# Nanobody variants against bacterial ribonuclease VapC

The target, ribonuclease VapC: MKRFLVDTNIPSELTRERPDLRIADFLNRTPQGNILLSVMTIGEICKGIDTLPVSRKRTELQQWLDGDVRHWFAGRILPITEEVAERWGRLAADAKLSGRPLALVDGLIAATALEHDLVLVTRNTRDFANLGVDLLNPWEL

The starting nanobody, numbered sequentially: QLQLVESGGGLVQAGGSMRLSCAASRNIFAMYVGWHRQAPGKQRELVAKIGGVTIDYADSVKGRFTISRDNTKNTVYLQMNSLKVEDTAVYYCAASYSRNGDDYWGQGTQVTVSS

All structures and binding outcomes here were computed, and none was measured in an assay.

## M31V+V53L+T54V

In the starting design, the first reference, CDR1 Met31 grazed target Asn28 and Trp72. In CDR2, Val53 lay against target Gly67 and His71, while its backbone and Thr54 hydrogen-bonded to target Asp68. Predicted binding was greatly reduced, and no reliable pose emerged. Valine lacks threonine's hydroxyl, which may have contributed.

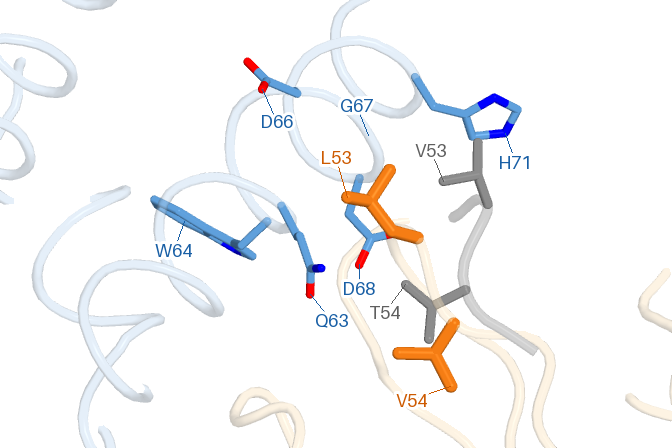
V53L+T54V overlaid on the reference pose near target Asp68 and His71, with old side chains gray, new ones orange and target residues blue. Dashes in these pictures mark polar contacts in a single prediction; the discussion ignores those that don't recur across predictions.

## F29L+A30S

CDR1 Phe29 rested against target Gln32, Ile35, Trp72 and Phe73, and its neighbor Ala30 also touched that tryptophan. The variant was a far poorer predicted binder and could not be placed reliably. Removing a ring and adding a polar group probably suited this largely hydrophobic patch badly.

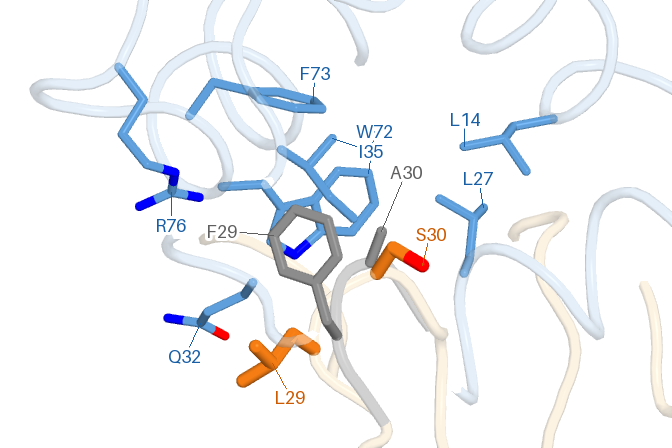
F29L+A30S overlaid on the reference pose beside target Ile35, Trp72 and Phe73.

## G52Y+S98Y

The backbone of CDR2 Gly52 hydrogen-bonded to target Asp68, and CDR3 Ser98 touched target Glu17. The predicted loss was large, with no dependable pose. A ring in place of glycine may have crowded CDR2 away from the target helix.

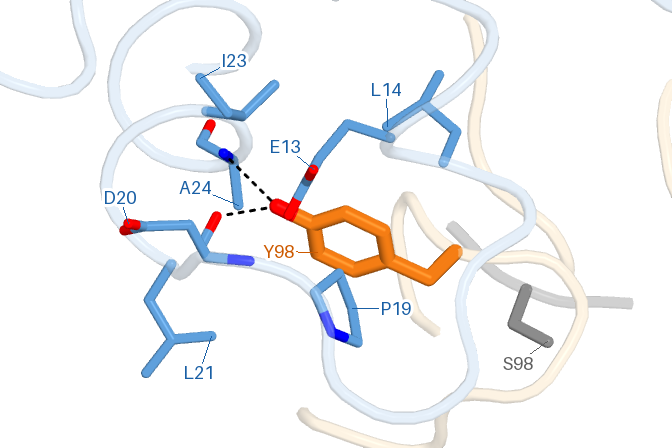
S98Y with target Leu14, Pro19 and Leu21.

## G52M+Y97H+S98N

Binder Gly52 and Ser98 met target Asp68 and Glu17, respectively. CDR3 Tyr97 covered target Leu14, Ala24 and Leu27 and hydrogen-bonded to Asn28. The modelled interaction got much weaker, and its geometry was uncertain. Added bulk at 52 or a smaller, more polar ring at 97 could have been responsible.

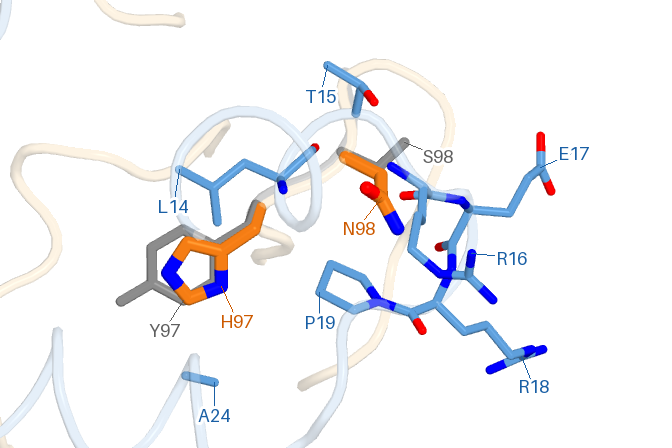
Y97H+S98N overlaid on the reference pose near target Leu14, Glu17 and Ala24.

## A30M+G52D

Binder Ala30 touched target Trp72, and binder Gly52 bonded to target Asp68. The predicted effect was negative. No trustworthy pose was found, but the new aspartate may have been repelled by the target's.

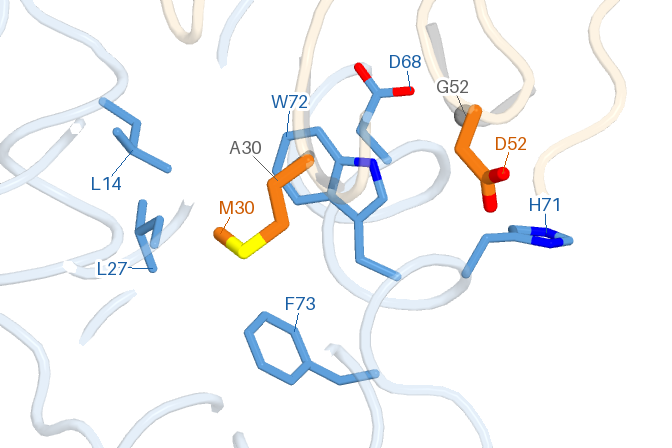
A30M+G52D with target Leu27, Asp68 and Trp72.

## A30F+G52A

These swaps again replaced binder Ala30, beside target Trp72, and binder Gly52, beside target Asp68. Predicted binding was improved, and this variant became the reference.

Phe30 reached target Leu27, Gln32, Ile35, Trp72 and Phe73. Ala52 kept the backbone bond and nestled against target Asp68 and Trp72. Binder Asn27 traded its bonds to the target backbone for one to target Gln32, and the backbone of binder Phe29 gained a bond to target Trp72. Fuller burial of hydrophobic surface likely helped, although neither swap was tested alone.

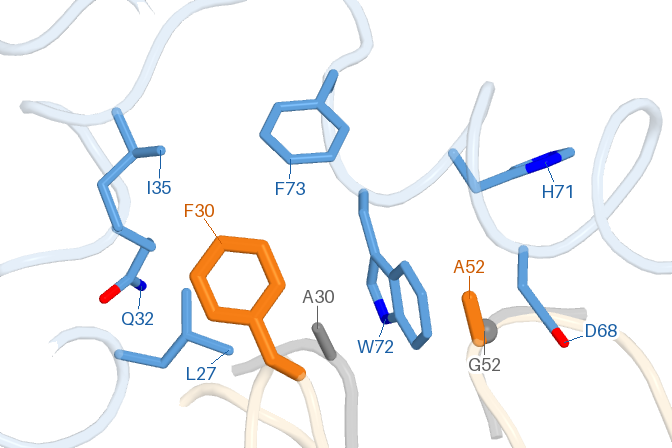
A30F+G52A with target Leu27, Ile35, Asp68, Trp72 and Phe73.

## A52Y+S98N+D103Q

Binder Ala52 sat against target Asp68 and Trp72. In CDR3, Ser98 now bonded to the backbone of target Arg16 and touched Pro19, while binder Asp103 had no lasting partner. Predicted binding fell sharply, leaving no credible pose. Tyrosine was plausibly too large for the space alanine occupied.

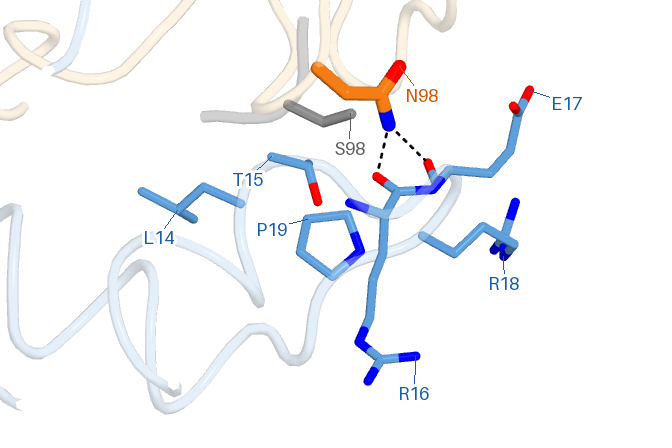
S98N with target Arg16, Glu17 and Pro19.

## F30L+Y32N+Y97L

Binder Phe30 filled the hydrophobic patch, CDR1 Tyr32 bonded to target Asp68 and leaned on Trp72, and binder Tyr97 met target Ala24, Leu27 and Asn28. The predicted effect was strongly negative. No pose was reliable, but replacing these aromatic rings together probably removed much of the packing surface.

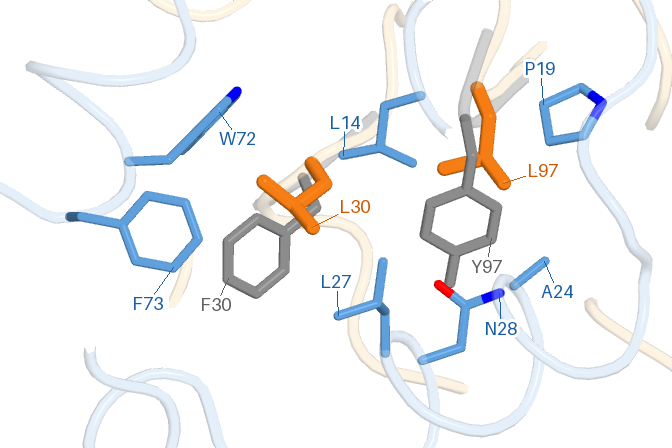
F30L+Y97L with target Ala24, Leu27, Trp72 and Phe73.

## Y32P+A52I+V53I

Binder Tyr32, Ala52 and Val53 all hydrogen-bonded to target Asp68, the latter two through their backbones. The result was a much poorer predicted binder with no settled placement. Proline removed a bonding hydroxyl and may have distorted the backbone, while isoleucine may have overfilled position 52.

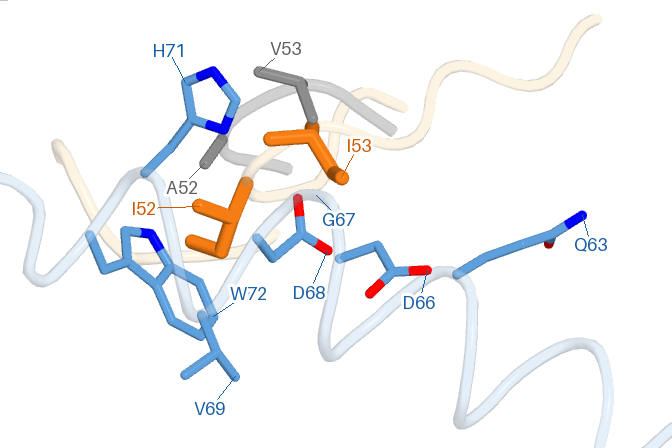
A52I+V53I overlaid on the reference pose near target Gly67, Asp68 and His71.

## V53R+S98A+R99S

Binder Val53 lay against target Gly67 and His71. CDR3 Ser98 and Arg99 bonded to the backbones of target Arg16 and Glu60, respectively. A large predicted loss followed, without a dependable pose. Arginine may have fitted valine's close contact poorly, and both CDR3 bonding groups were replaced too.

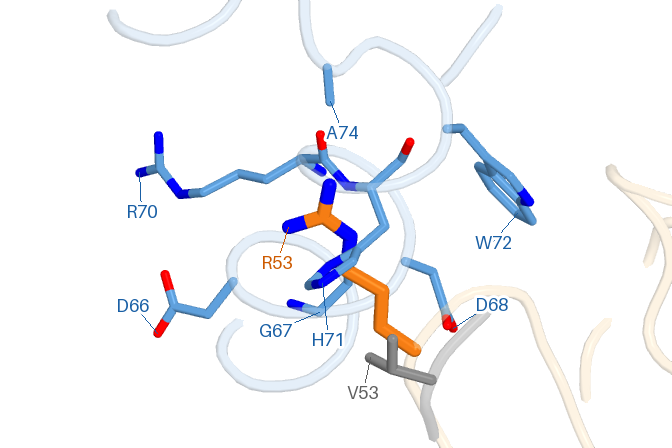
V53R overlaid on the reference pose near target Gly67, Arg70 and His71.

## G51V+D103T

CDR2 Gly51 only brushed target Asp68, and binder Asp103 made no persistent contact. The modelled interaction got far weaker, and the binder could not be positioned with confidence. The old contacts did not explain this, though the shape of CDR2 may depend on glycine.

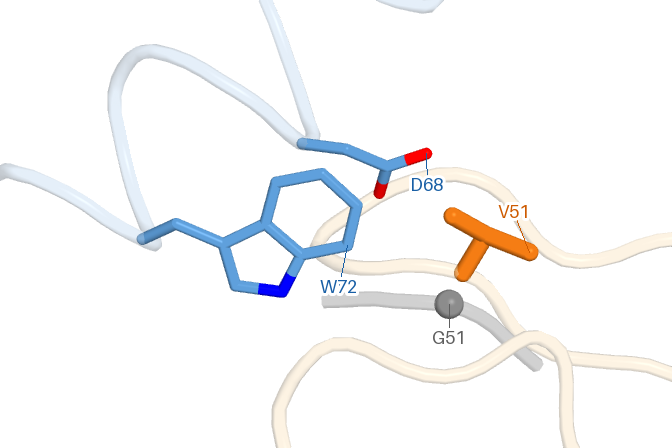
G51V overlaid on the reference pose beside target Asp68 and Trp72.

## V53L+T54E+D103A

The backbone of binder Val53 and both the backbone and hydroxyl of Thr54 bonded to target Asp68, while binder Asp103 was unengaged. Predicted binding was reduced.

Leu53 still touched target Gly67 and His71 but lost its backbone bond, and binder Glu54 and Ala103 found no steady partners. Binder Arg26 and Asp102 gained salt bridges to target Asp25 and Arg18, respectively. These apparently did not make up for the lost bonds to target Asp68, which glutamate may have repelled.

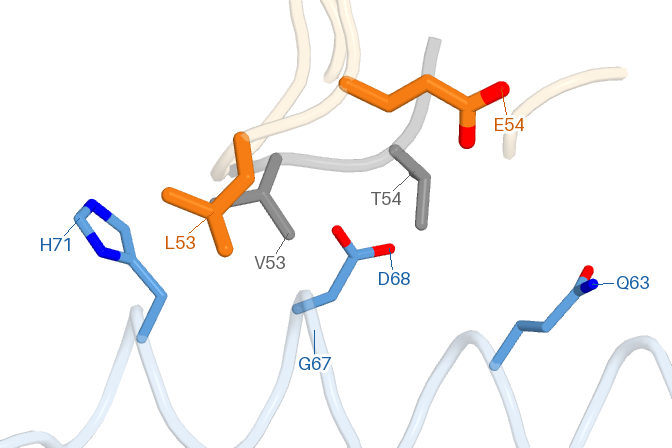
V53L+T54E with target Gly67, Asp68 and His71.

## R26K+Y32R+Y97H

CDR1 Arg26 bonded to target Asn28, binder Tyr32 engaged target Asp68 and Trp72, and binder Tyr97 covered target Ala24 and Leu27. Predicted binding dropped steeply, and no convincing pose remained. Losing the tyrosines was a likely cause, even with a positive charge now available to target Asp68.

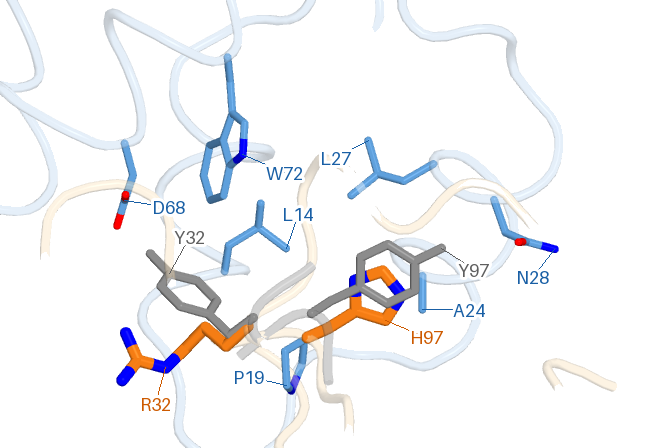
Y32R+Y97H overlaid on the reference pose near target Leu27, Asp68 and Trp72.

## T54S+R99L+N100R

Binder Thr54 bonded to target Asp68, and binder Arg99 to the backbone of target Glu60. CDR3 Asn100 had no stable contact. The predicted effect was positive, making this variant the reference.

Ser54 preserved the hydrogen bonds to target Asp68, Leu99 skimmed target Leu14, and Arg100 formed a salt bridge with target Glu60. Moving the positive charge along CDR3 may have paired it better with that acid, but the swaps were not separated.

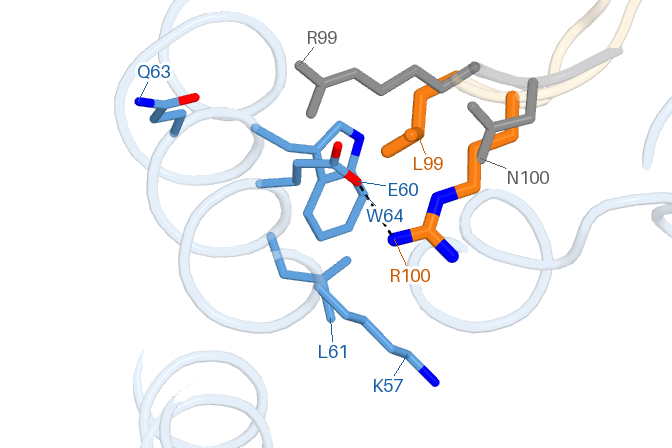
R99L+N100R with target Glu60, Leu61 and Trp64.

## A52Y+S98N+D103Q on the updated reference

Binder Ala52 now touched target Asp68, His71 and Trp72. Binder Ser98 met target Arg16 and Pro19, and binder Asp103 grazed that proline. The predicted loss was again large.

Tyr52 contacted target His71 and Trp72, but binder positions 52 to 54 all lost their hydrogen bonds to target Asp68. Asn98 kept the bond to target Arg16, and Gln103 lightly touched target Arg18 and Pro19. This supported the inference that bulk at 52 pries CDR2 off its anchor.

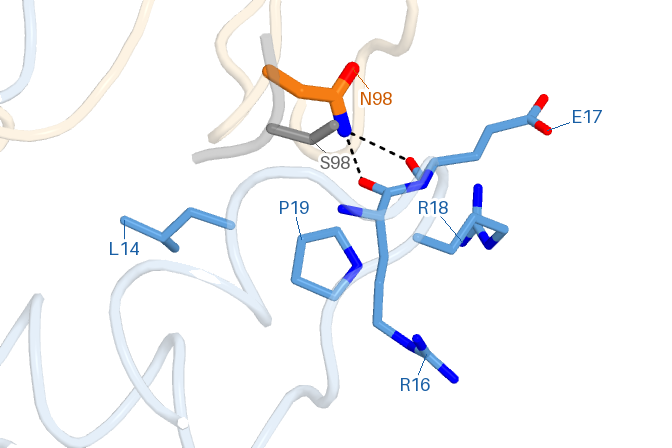
S98N with target Leu14, Arg16 and Pro19.

## S54D+S98H

Binder Ser54 bonded to target Asp68, and binder Ser98 to the backbone of target Arg16. The variant was a far poorer predicted binder, with unresolved placement. As with glutamate earlier, an acid at 54 was probably repelled by target Asp68, though histidine may also have contributed.

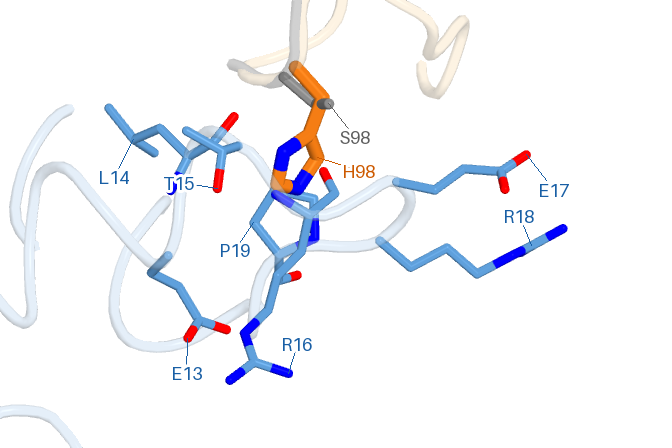
S98H overlaid on the reference pose near target Arg16, Glu17 and Pro19.

## L99T+R100Y

Binder Leu99 made glancing contact with target Leu14, and binder Arg100 paired with target Glu60. The modelled interaction became much weaker and yielded no reliable pose. Tyrosine cannot form that salt bridge, but the earlier Asn100 had none either, so added ring bulk or the swap at 99 may also have mattered.

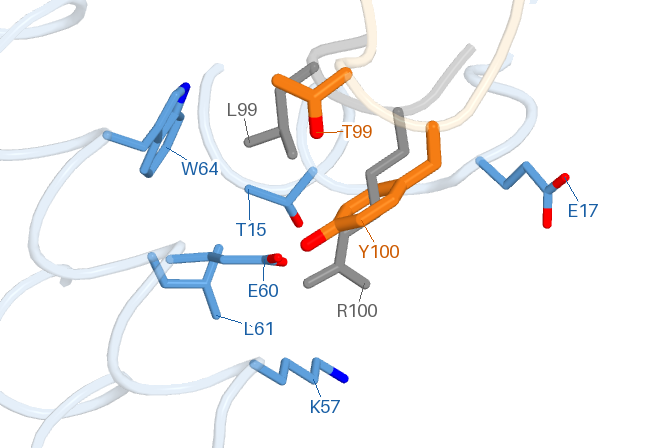
L99T+R100Y overlaid on the reference pose near target Glu60, Leu61 and Trp64.

## M31A+D56Y+S98N

Neither CDR1 Met31 nor CDR2 Asp56 touched the target consistently, while binder Ser98 engaged target Arg16 and Pro19. The swaps brought a predicted gain and were kept.

Ala31 and Tyr56 made no steady contacts either. Asn98 lay against target Leu14 and Pro19 without the bond to Arg16. Binder Arg26 regained a salt bridge to target Asp25, while also pressing against the like-charged target Arg29. The contacts did not single out a cause, and an indirect change in loop shape was possible.

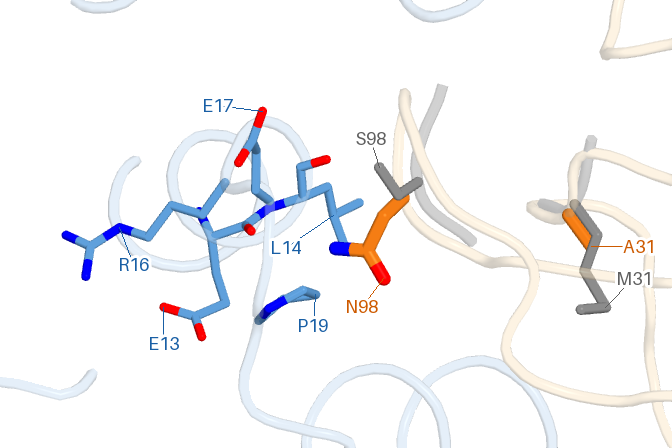
M31A+S98N with target Leu14, Arg16 and Pro19.

## The final design and what the predictions favored

The best design carried A30F+M31A+G52A+T54S+D56Y+S98N+R99L+N100R. It was a far better predicted binder than the start, with a confidently modelled interface.

Its sequence: QLQLVESGGGLVQAGGSMRLSCAASRNIFFAYVGWHRQAPGKQRELVAKIGAVSIYYADSVKGRFTISRDNTKNTVYLQMNSLKVEDTAVYYCAASYNLRGDDYWGQGTQVTVSS

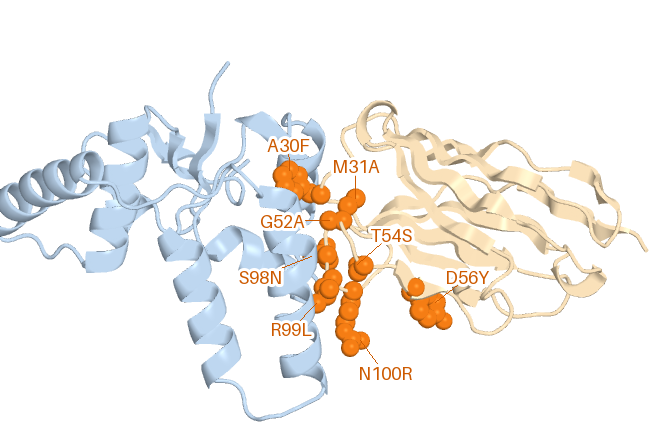
The final complex, with the target pale blue, the binder pale orange and side chains that differ from the start as orange spheres.

The predictions favored a binder that surrounded target Asp68 with hydrogen bonds, from Tyr32, the backbone of positions 52 to 54, and a serine or threonine hydroxyl at 54. That arrangement went with a compact CDR2: Gly51, alanine or glycine at 52, and Val53.

They also favored aromatic rings, with binder Phe29 and Phe30 on the patch around target Trp72, and binder Tyr97 over target Ala24 and Leu27. At the edges, binder Arg26 and Arg100 paired with target Asp25 and Glu60, respectively, and binder Leu99 ended against target Trp64.

Every variant combined swaps, so these preferences remained inferences. S98N, for example, appeared in both large predicted losses and a gain. Within that limit, the predictions argued against bulk at 52, acids at 52 or 54, losing the hydroxyl at 54, and replacing the aromatic residues at 29, 30, 32 or 97.